Client: The target is a bacterial superoxide dismutase: MEKPIEEILANLEVLPEQIRGAVRNNGGGFYNHNLYFEIMGPNAGGEPAGELAEKIKEAFGSFDAFKEEFSKAAATRFGSGWAWLVVNKDGKLKVTSTANQDNPLMPGATSCGCSQGTPILGIDVWEHAYYLNYQNRRPDYISAFFNVINWDEVSKKYEATK

My starting minibinder is: QLSPEIKRALRRMIEEMREMLEELRPEVVTDERAEALGISREALEAMWRQMEEFYRQAQGLLKYLQ

Modelled complex:
């Protein structure tokens, strides 16, 4: 665990029950939104390069296949939440989603323990993320999101997991 | 009630959250970013205010760290 917020979110069970929910929601919500804004930096759009691009092809078959899997996770998230590209504990890339302000750092937040790990890309699919411009058209919002991803920033986050 | 180790970790987390807000703010709430995402500047600002509110609520835990 490299950062205080990541350390706490990955170990929520060590917190007293009385504050655990508040830390989960407010720490999680902050972490998720900060990551969301960080990956929308300059040089947005296009495709990843370098080792991240190679690992995406290895994990998903192609960048287009990755986009399909990520978009499906975001589109089918029941209720409000987030979809993620994650580096799991084995260093493998996985796509997953989480409810509410949960994220893949949190034990039990992903459907499979194999998808628990450090998120490097995330899309906010809470209603407030897309309502004003896309109304109930979540797929249109997800499609536009790919035009704003700064893949250099995502690659930096990937390298930090090593 | 809280152990010293947990108090210290929570203080570190809250200070990190403050630093992240200050470091990131000028770059992300802009007309250019809102246009690229296809939303209004006001919608993007509202998402940023949500992040600020998460920080304010987390600060409320400091009363348990006194």
């Amino acid at each position: 665990m490299e950062k205080p917020i990541e350390e706490i979110l990955a170990n929520l069970e060590v917190l007293p029950e009385q504050i655990r929910g508040a830390v989960r929601n407010n720490g999680g919500g902050f972490y998720n939104h900060n990551l969301y804004f960080e990956i929308m930096g300059p040089n947005a759009g296009g495709e990843p390069a370098g080792e991240l691009a190679e690992k995406i092809k290895e994990a998903f078959g192609s960048f287009d296949a990755f986009k399909e899997e990520f978009s499906k996770a975001a589109a089918t998230r029941f209720g409000s939440g987030w979809a993620w590209l994650v580096v799991n504990k084995d260093g493998k890339l996985k796509v997953t989603s989480t409810a509410n302000q949960d994220n893949p750092l949190m034990p039990g937040a992903t459907s499979c323990g194999c998808s628990q790990g450090t998120p490097i890309l995330g899309i906010d699919v809470w209603e407030h993320a897309y309502y004003l411009n896309y109304q109930n058209r979540r797929p249109d919002y997800i499609s536009a999101f790919f035009n704003v991803i700064n893949w250099d920033e995502v690659s930096k986050k990937y390298e930090a997991t090593k | 009630q809280l152990s010293p180790e947990i108090k210290r970790a929570l203080r570190r987390m809250i200070e990190e959250m403050r630093e992240m807000l200050e470091e990131l703010r000028p770059e992300v709430v802009t007309d250019e970013r809102a246009e690229a995402l296809g939303i209004s500047r006001e919608a993007l600002e509202a998402m940023w205010r949500q992040m600020e509110e998460f920080y304010r609520q987390a600060q409320g835990l400091l009363k348990y760290l006194q």

Where do they meet?

Consultant: Binder helices 1 and 3 lie against a largely helical surface, covering the target's I5, I8 and I19 and a stretch containing F30, H33 and F37. Helix 2 and the loop after it reach the target's M40 and N133. Every structure here is computed, as is each judgment that a mutation raises, lowers or preserves binding.

Client: Binder M17 touches the target's I5 and F30, A43 its L132, and M51 its F30, H33, N34 and F37. Would M17L, A43H and M51F together strengthen the predicted grip?

Consultant: No, they weaken it greatly. The mutant has no reliable modelled placement, so I can't describe new contacts or blame one mutation.

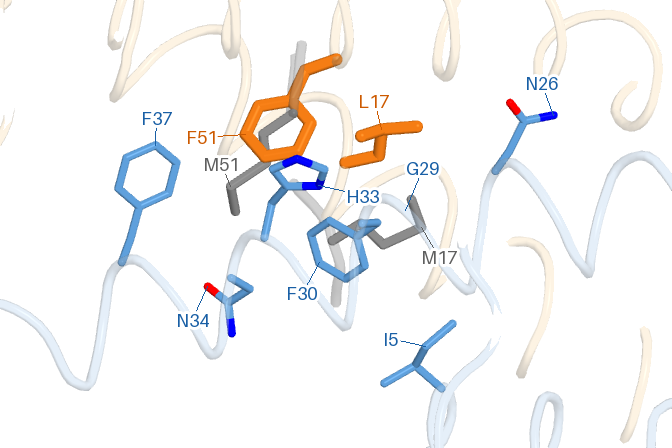
M51F and M17L near the target's I5, F30, H33 and F37, with old side chains gray, new ones orange and target residues blue. Only one of the repeated predictions is pictured each time, with dashes for its possible hydrogen bonds; the discussion ignores those that don't recur across predictions.

Client: Binder E16 lies against the target's P4 and I5, hydrogen bonding to the I5 backbone. Does E16M improve on the starting design?

Consultant: No, predicted binding declines. Methionine keeps only the P4 contact, and a few contacts elsewhere disappear. A polar side chain may suit this spot beside the target's backbone better.

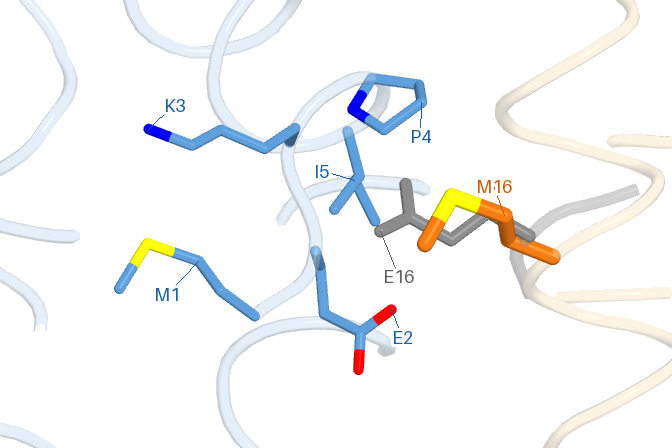
E16M beside the target's K3, P4 and I5.

Client: Binder L24, in a loop, rests on the target's N34 and E38. Does L24K help or spoil binding?

Consultant: It is predicted to help. Lysine forms a salt bridge with the target's E38, and pairing that negative charge probably does more than leucine's hydrocarbon can. This mutant becomes the current lead.

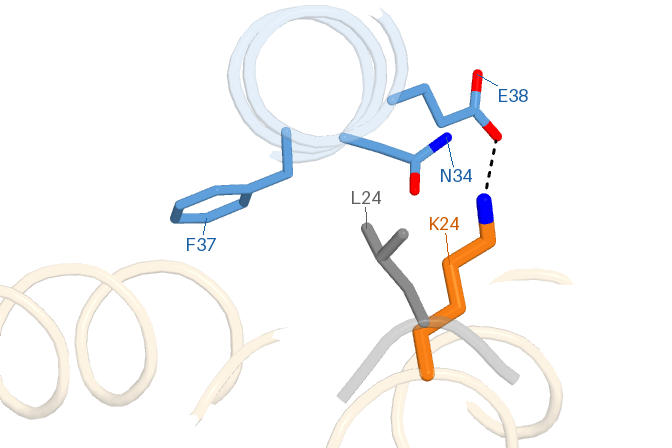
L24K with the target's N34, F37 and E38.

Client: Binder E16 meets the target's K3 and I5, M17 its F30, and Q50 hydrogen bonds to its H33 and H128. Is a mutant with E16K, M17L and Q50L worse than the current lead?

Consultant: Yes, far worse in the prediction. K16 touches only the target's I5, L17 meets I5 and F30, and L50 rests on H128. The hydrogen bonds from positions 16 and 50 vanish, which may contribute, but the effects can't be separated.

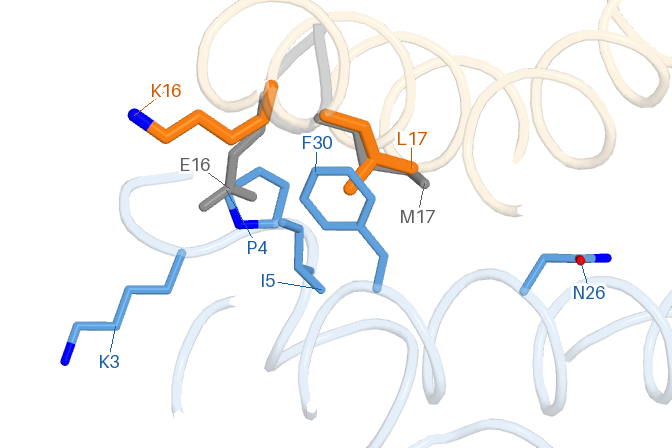
E16K and M17L near the target's K3, I5 and F30.

Client: Binder L10, in helix 1, contacts the target's I8. Does L10F strengthen binding?

Consultant: Yes, computed binding strengthens. The ring keeps I8 and reaches the target's L15 and V23, probably filling a hydrophobic patch more fully. Binder L61 also gains the target's A22 and V23. The current lead now carries L24K and L10F.

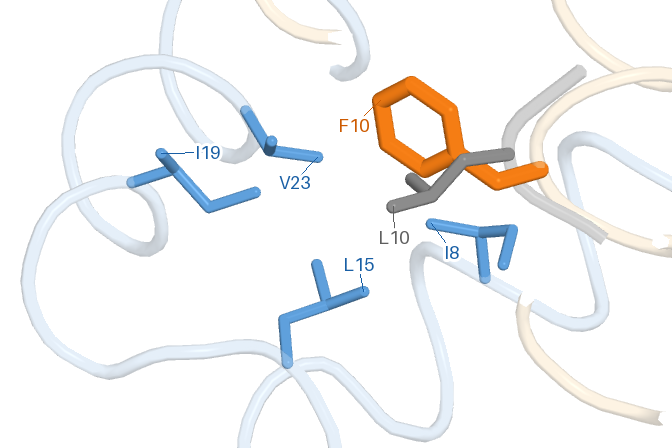
L10F among the target's I8, L15, I19 and V23.

Client: Binder F54, in helix 3, covers the target's N26, G29, F30 and H33. Would F54H tighten the grip?

Consultant: No, the predicted grip weakens. Histidine adds a hydrogen bond to the target's N26 and keeps G29 and F30, but loses H33. In this design, the bond apparently doesn't repay the lost packing.

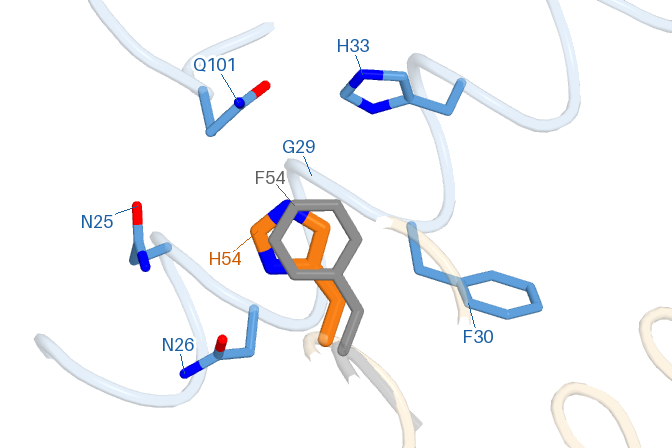
F54H facing the target's N26, G29, F30 and H33.

Client: Binder K24 bonds with the target's N34 and E38, A36 grazes its V148, and Y64 touches its I19. Do K24F, A36V and Y64W improve on the current lead?

Consultant: No, modelled binding declines sharply. F24 lies on the target's F37 and E38, V36 on V148, and W64 on Q18 and I19. Losing lysine's polar bonds may outweigh the added packing, though any of the three could be responsible.

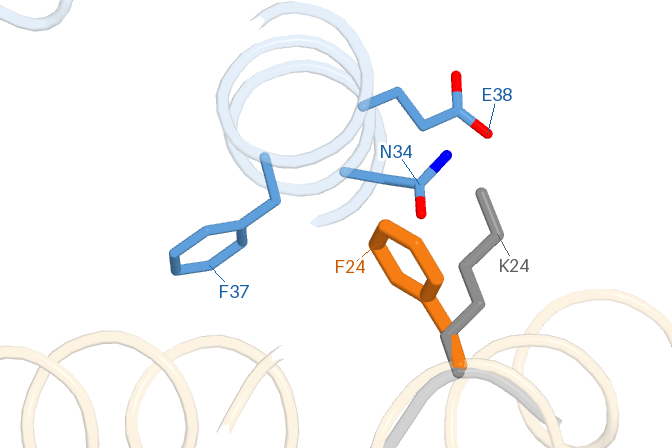
K24F beside the target's N34, F37 and E38.

Client: Binder L21 touches the target's F30, K24 pairs with its E38, and Q50 hydrogen bonds to its H33. Do L21V, K24R and Q50Y help or spoil binding?

Consultant: They are expected to spoil it badly. V21 keeps the target's F30, Y50 trades the H33 bond for packing on H128, and R24 finds no lasting contact. Keeping the charge doesn't keep the salt bridge here, but no single cause is isolated.

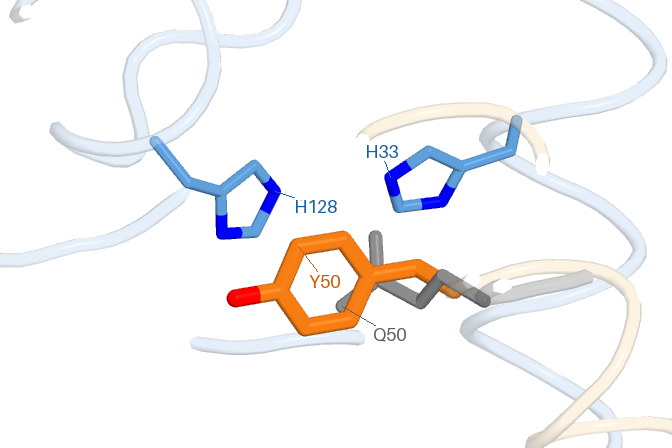
Q50Y near the target's H33 and H128.

Client: Take that contact between binder L21 and the target's F30 alone. Is L21M worse than the current lead?

Consultant: Yes, it is predicted to be worse. Methionine still touches F30, while binder L44 loses the target's F37. The flexible chain may support the neighboring packing less well than branched leucine.

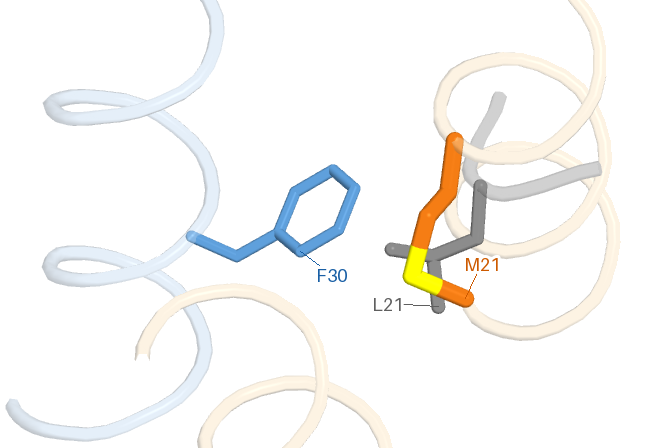
L21M against the target's F30.

Client: Binder K24 has a hydrogen bond to the target's N34 and a salt bridge to its E38. With F10 present, does reverting through K24L strengthen binding?

Consultant: No, computed binding gets much weaker. Leucine only brushes N34. It makes neither bond, which probably explains the drop and agrees with the earlier gain from lysine.

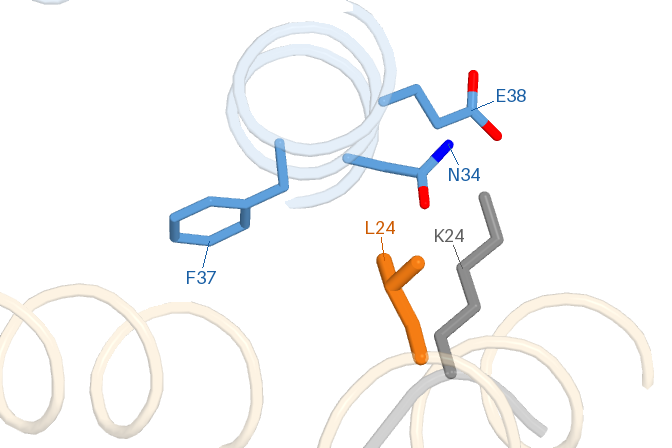
K24L with the target's N34, F37 and E38.

Client: In the current lead, binder E16 only skims the target's K3, P4 and I5. Would E16R strengthen the grip?

Consultant: No, predicted binding stays roughly where it is. Arginine settles on P4 and I5, with gains and losses elsewhere. This position seems to accept a long polar side chain of either charge. We keep E16.

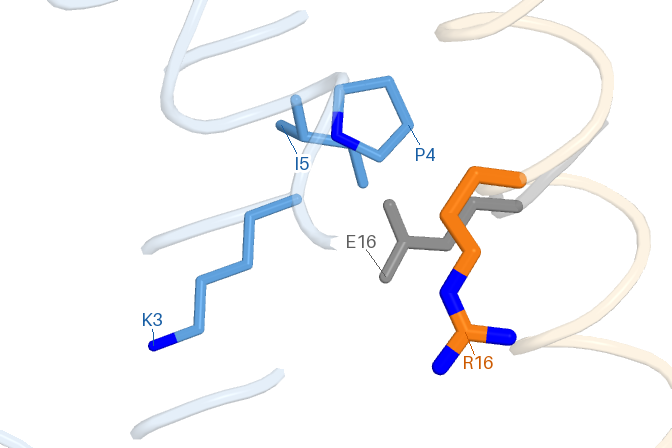
E16R beside the target's K3, P4 and I5.

Client: Binder M51 sits among the target's F30, H33, N34 and F37. Does M51A improve on the current lead?

Consultant: No, modelled binding declines steeply. Alanine hardly reaches F30 and H33, and binder L44 loses the target's F37. Removing the long side chain likely leaves a hollow in the middle of the interface.

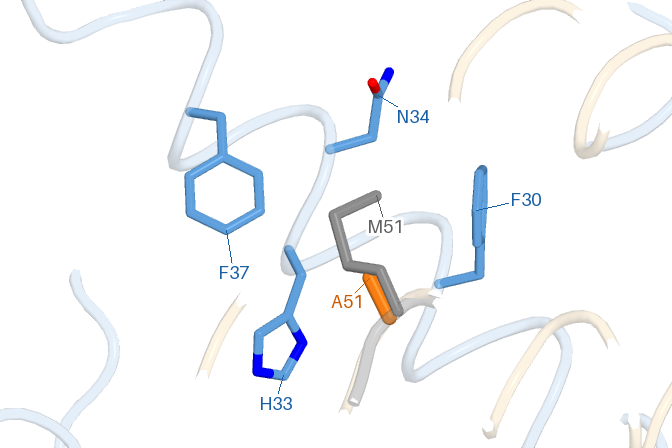
M51A facing the target's F30, H33, N34 and F37.

Client: Binder L2, near the chain's beginning, touches the target's P16. Does L2M help or spoil binding?

Consultant: Neither, by the prediction. Methionine makes the same contact, so either hydrophobic side chain seems adequate at this edge. L2 stays.

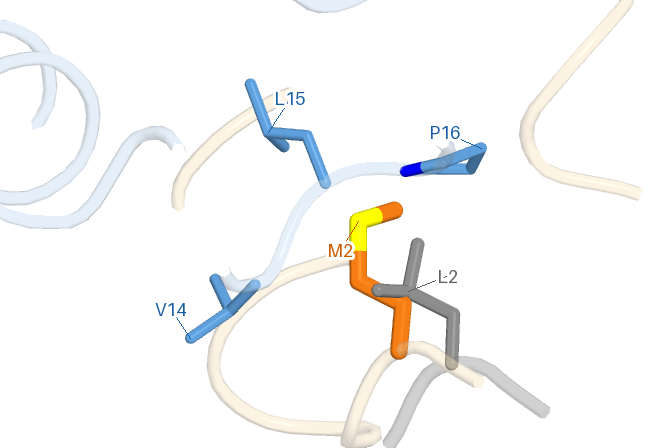
L2M near the target's V14, L15 and P16.

Client: Binder M17 rests on the target's F30. Is M17F worse than the current lead?

Consultant: Yes, it is computed to be far worse, although the ring touches the target's I5 and G27 as well as F30. The contacts don't explain that; perhaps a rigid ring fits poorly where methionine can bend.

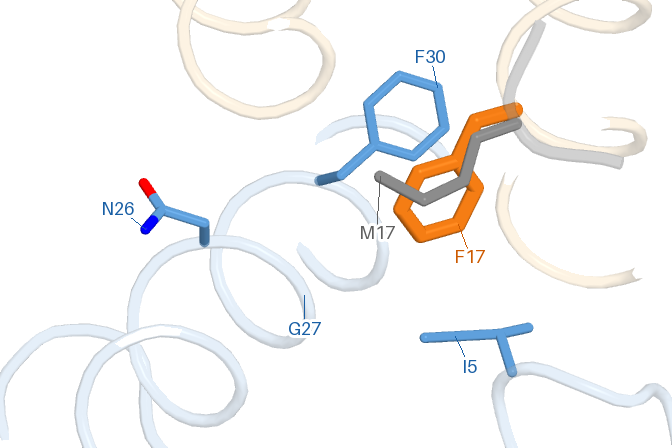
M17F among the target's I5, G27 and F30.

Client: Binder G38, in the loop after helix 2, makes a backbone hydrogen bond to the target's N133. Does G38A strengthen binding?

Consultant: No, predicted binding gets weaker. The bond goes and alanine just grazes the target's A144, though binder L37 gains its Y141, F145 and V148. Glycine may allow a backbone turn that alanine resists.

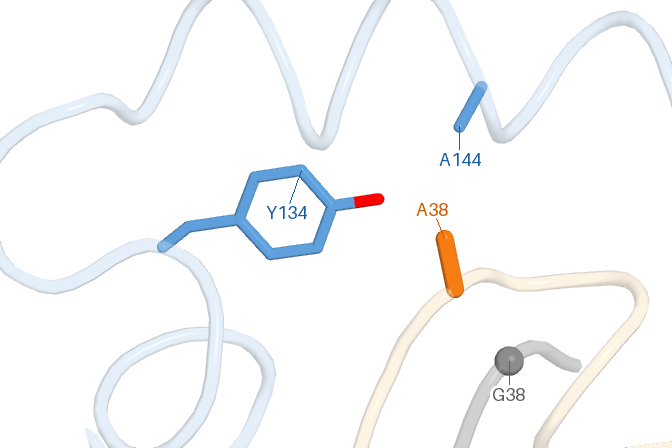
G38A near the target's Y134 and A144.

Client: Back to binder K24 and its bonds with the target's N34 and E38. Would K24N strengthen the grip?

Consultant: No, the modelled grip weakens. Asparagine scarcely touches N34 and leaves E38 unpaired. It is polar, but probably too short to replace lysine, and it lacks the charge.

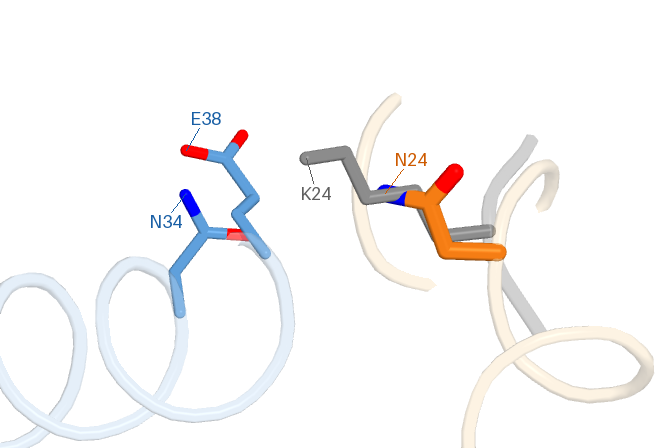
K24N beside the target's N34 and E38.

Client: Binder F54 still spans the target's N26, G29, F30 and H33. Does F54S improve on the current lead?

Consultant: No, predicted binding declines. Serine keeps only N26, so the lost cover over the target's aromatic rings is the likely cost.

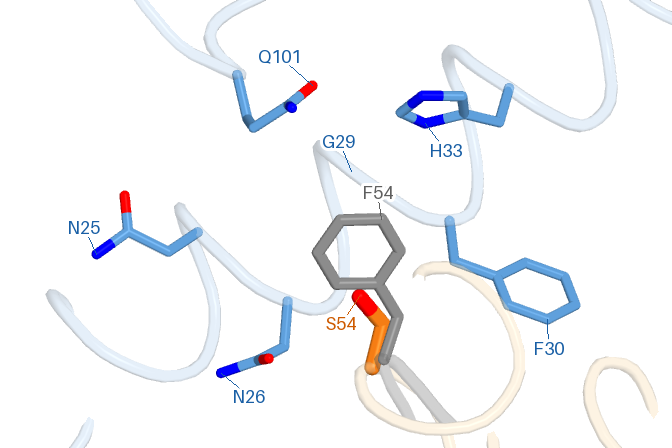
F54S facing the target's N26, G29, F30 and H33.

Client: Binder I6, in helix 1, contacts the target's V14. Does I6E help or spoil binding?

Consultant: It is expected to spoil it severely. Glutamate makes only faint contact with V14, and its charge is probably unwelcome beside that nonpolar side chain.

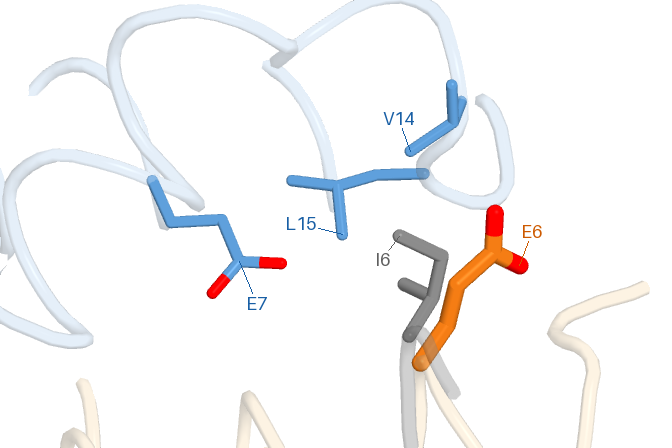
I6E near the target's E7, V14 and L15.

Client: Binder K24 bonds with the target's N34 and E38, R33 hydrogen bonds to its F37 backbone, and F54 covers its N26, G29, F30 and H33. Is a mutant with K24A, R33F and F54H worse than the current lead?

Consultant: No, it is predicted to be better, and becomes the current lead. A24 only brushes the target's N34, F33 rests on G41, and H54 hydrogen bonds to N26 while touching G29 and F30. Binder E16 and M17 also gain packing on the target's I5. This is surprising, since F54H alone hurts and the salt bridge is gone. R33F could be compensating, but without a mutant isolating it, the credit belongs to the combination.

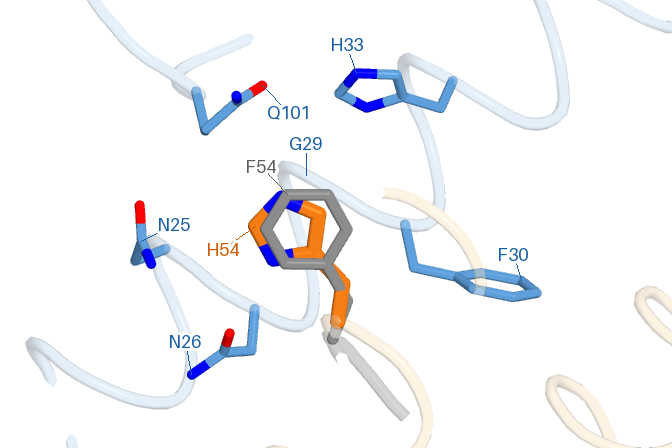
F54H with the target's N26, G29, F30 and H33.

Client: Which design is best overall?

Consultant: That one, carrying L10F, K24A, R33F and F54H. It has a confidently modelled interface and is predicted to bind far better than the start. Its sequence is: QLSPEIKRAFRRMIEEMREMLEEARPEVVTDEFAEALGISREALEAMWRQMEEHYRQAQGLLKYLQ

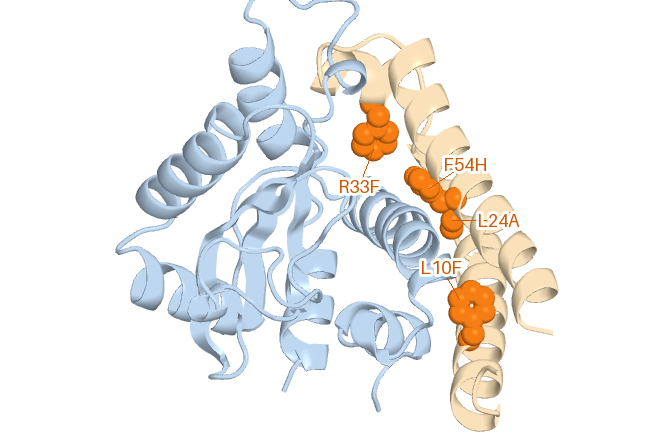
The whole final complex, with the target pale blue, the binder pale orange and side chains that differ from the start as orange spheres.

Client: So what does this target want from a binder?

Consultant: The predictions favor well-fitted hydrophobic cover over the target's F30, H33 and F37, with methionine at binder positions 17 and 51, leucine at 21, and a ring at 54. Near the target's V14 and V23, they favor isoleucine at binder position 6 and phenylalanine at 10. Position 16 suits a long polar side chain, and 38 suits glycine.

Some preferences depend on context. Lysine at binder position 24, paired with the target's E38, beats leucine and asparagine, yet the best design has alanine there, alongside binder F33 and H54. The predictions argue against shrinking binder M51 or F54 to a small residue, putting a bulky ring at 17, or placing a negative charge at 6.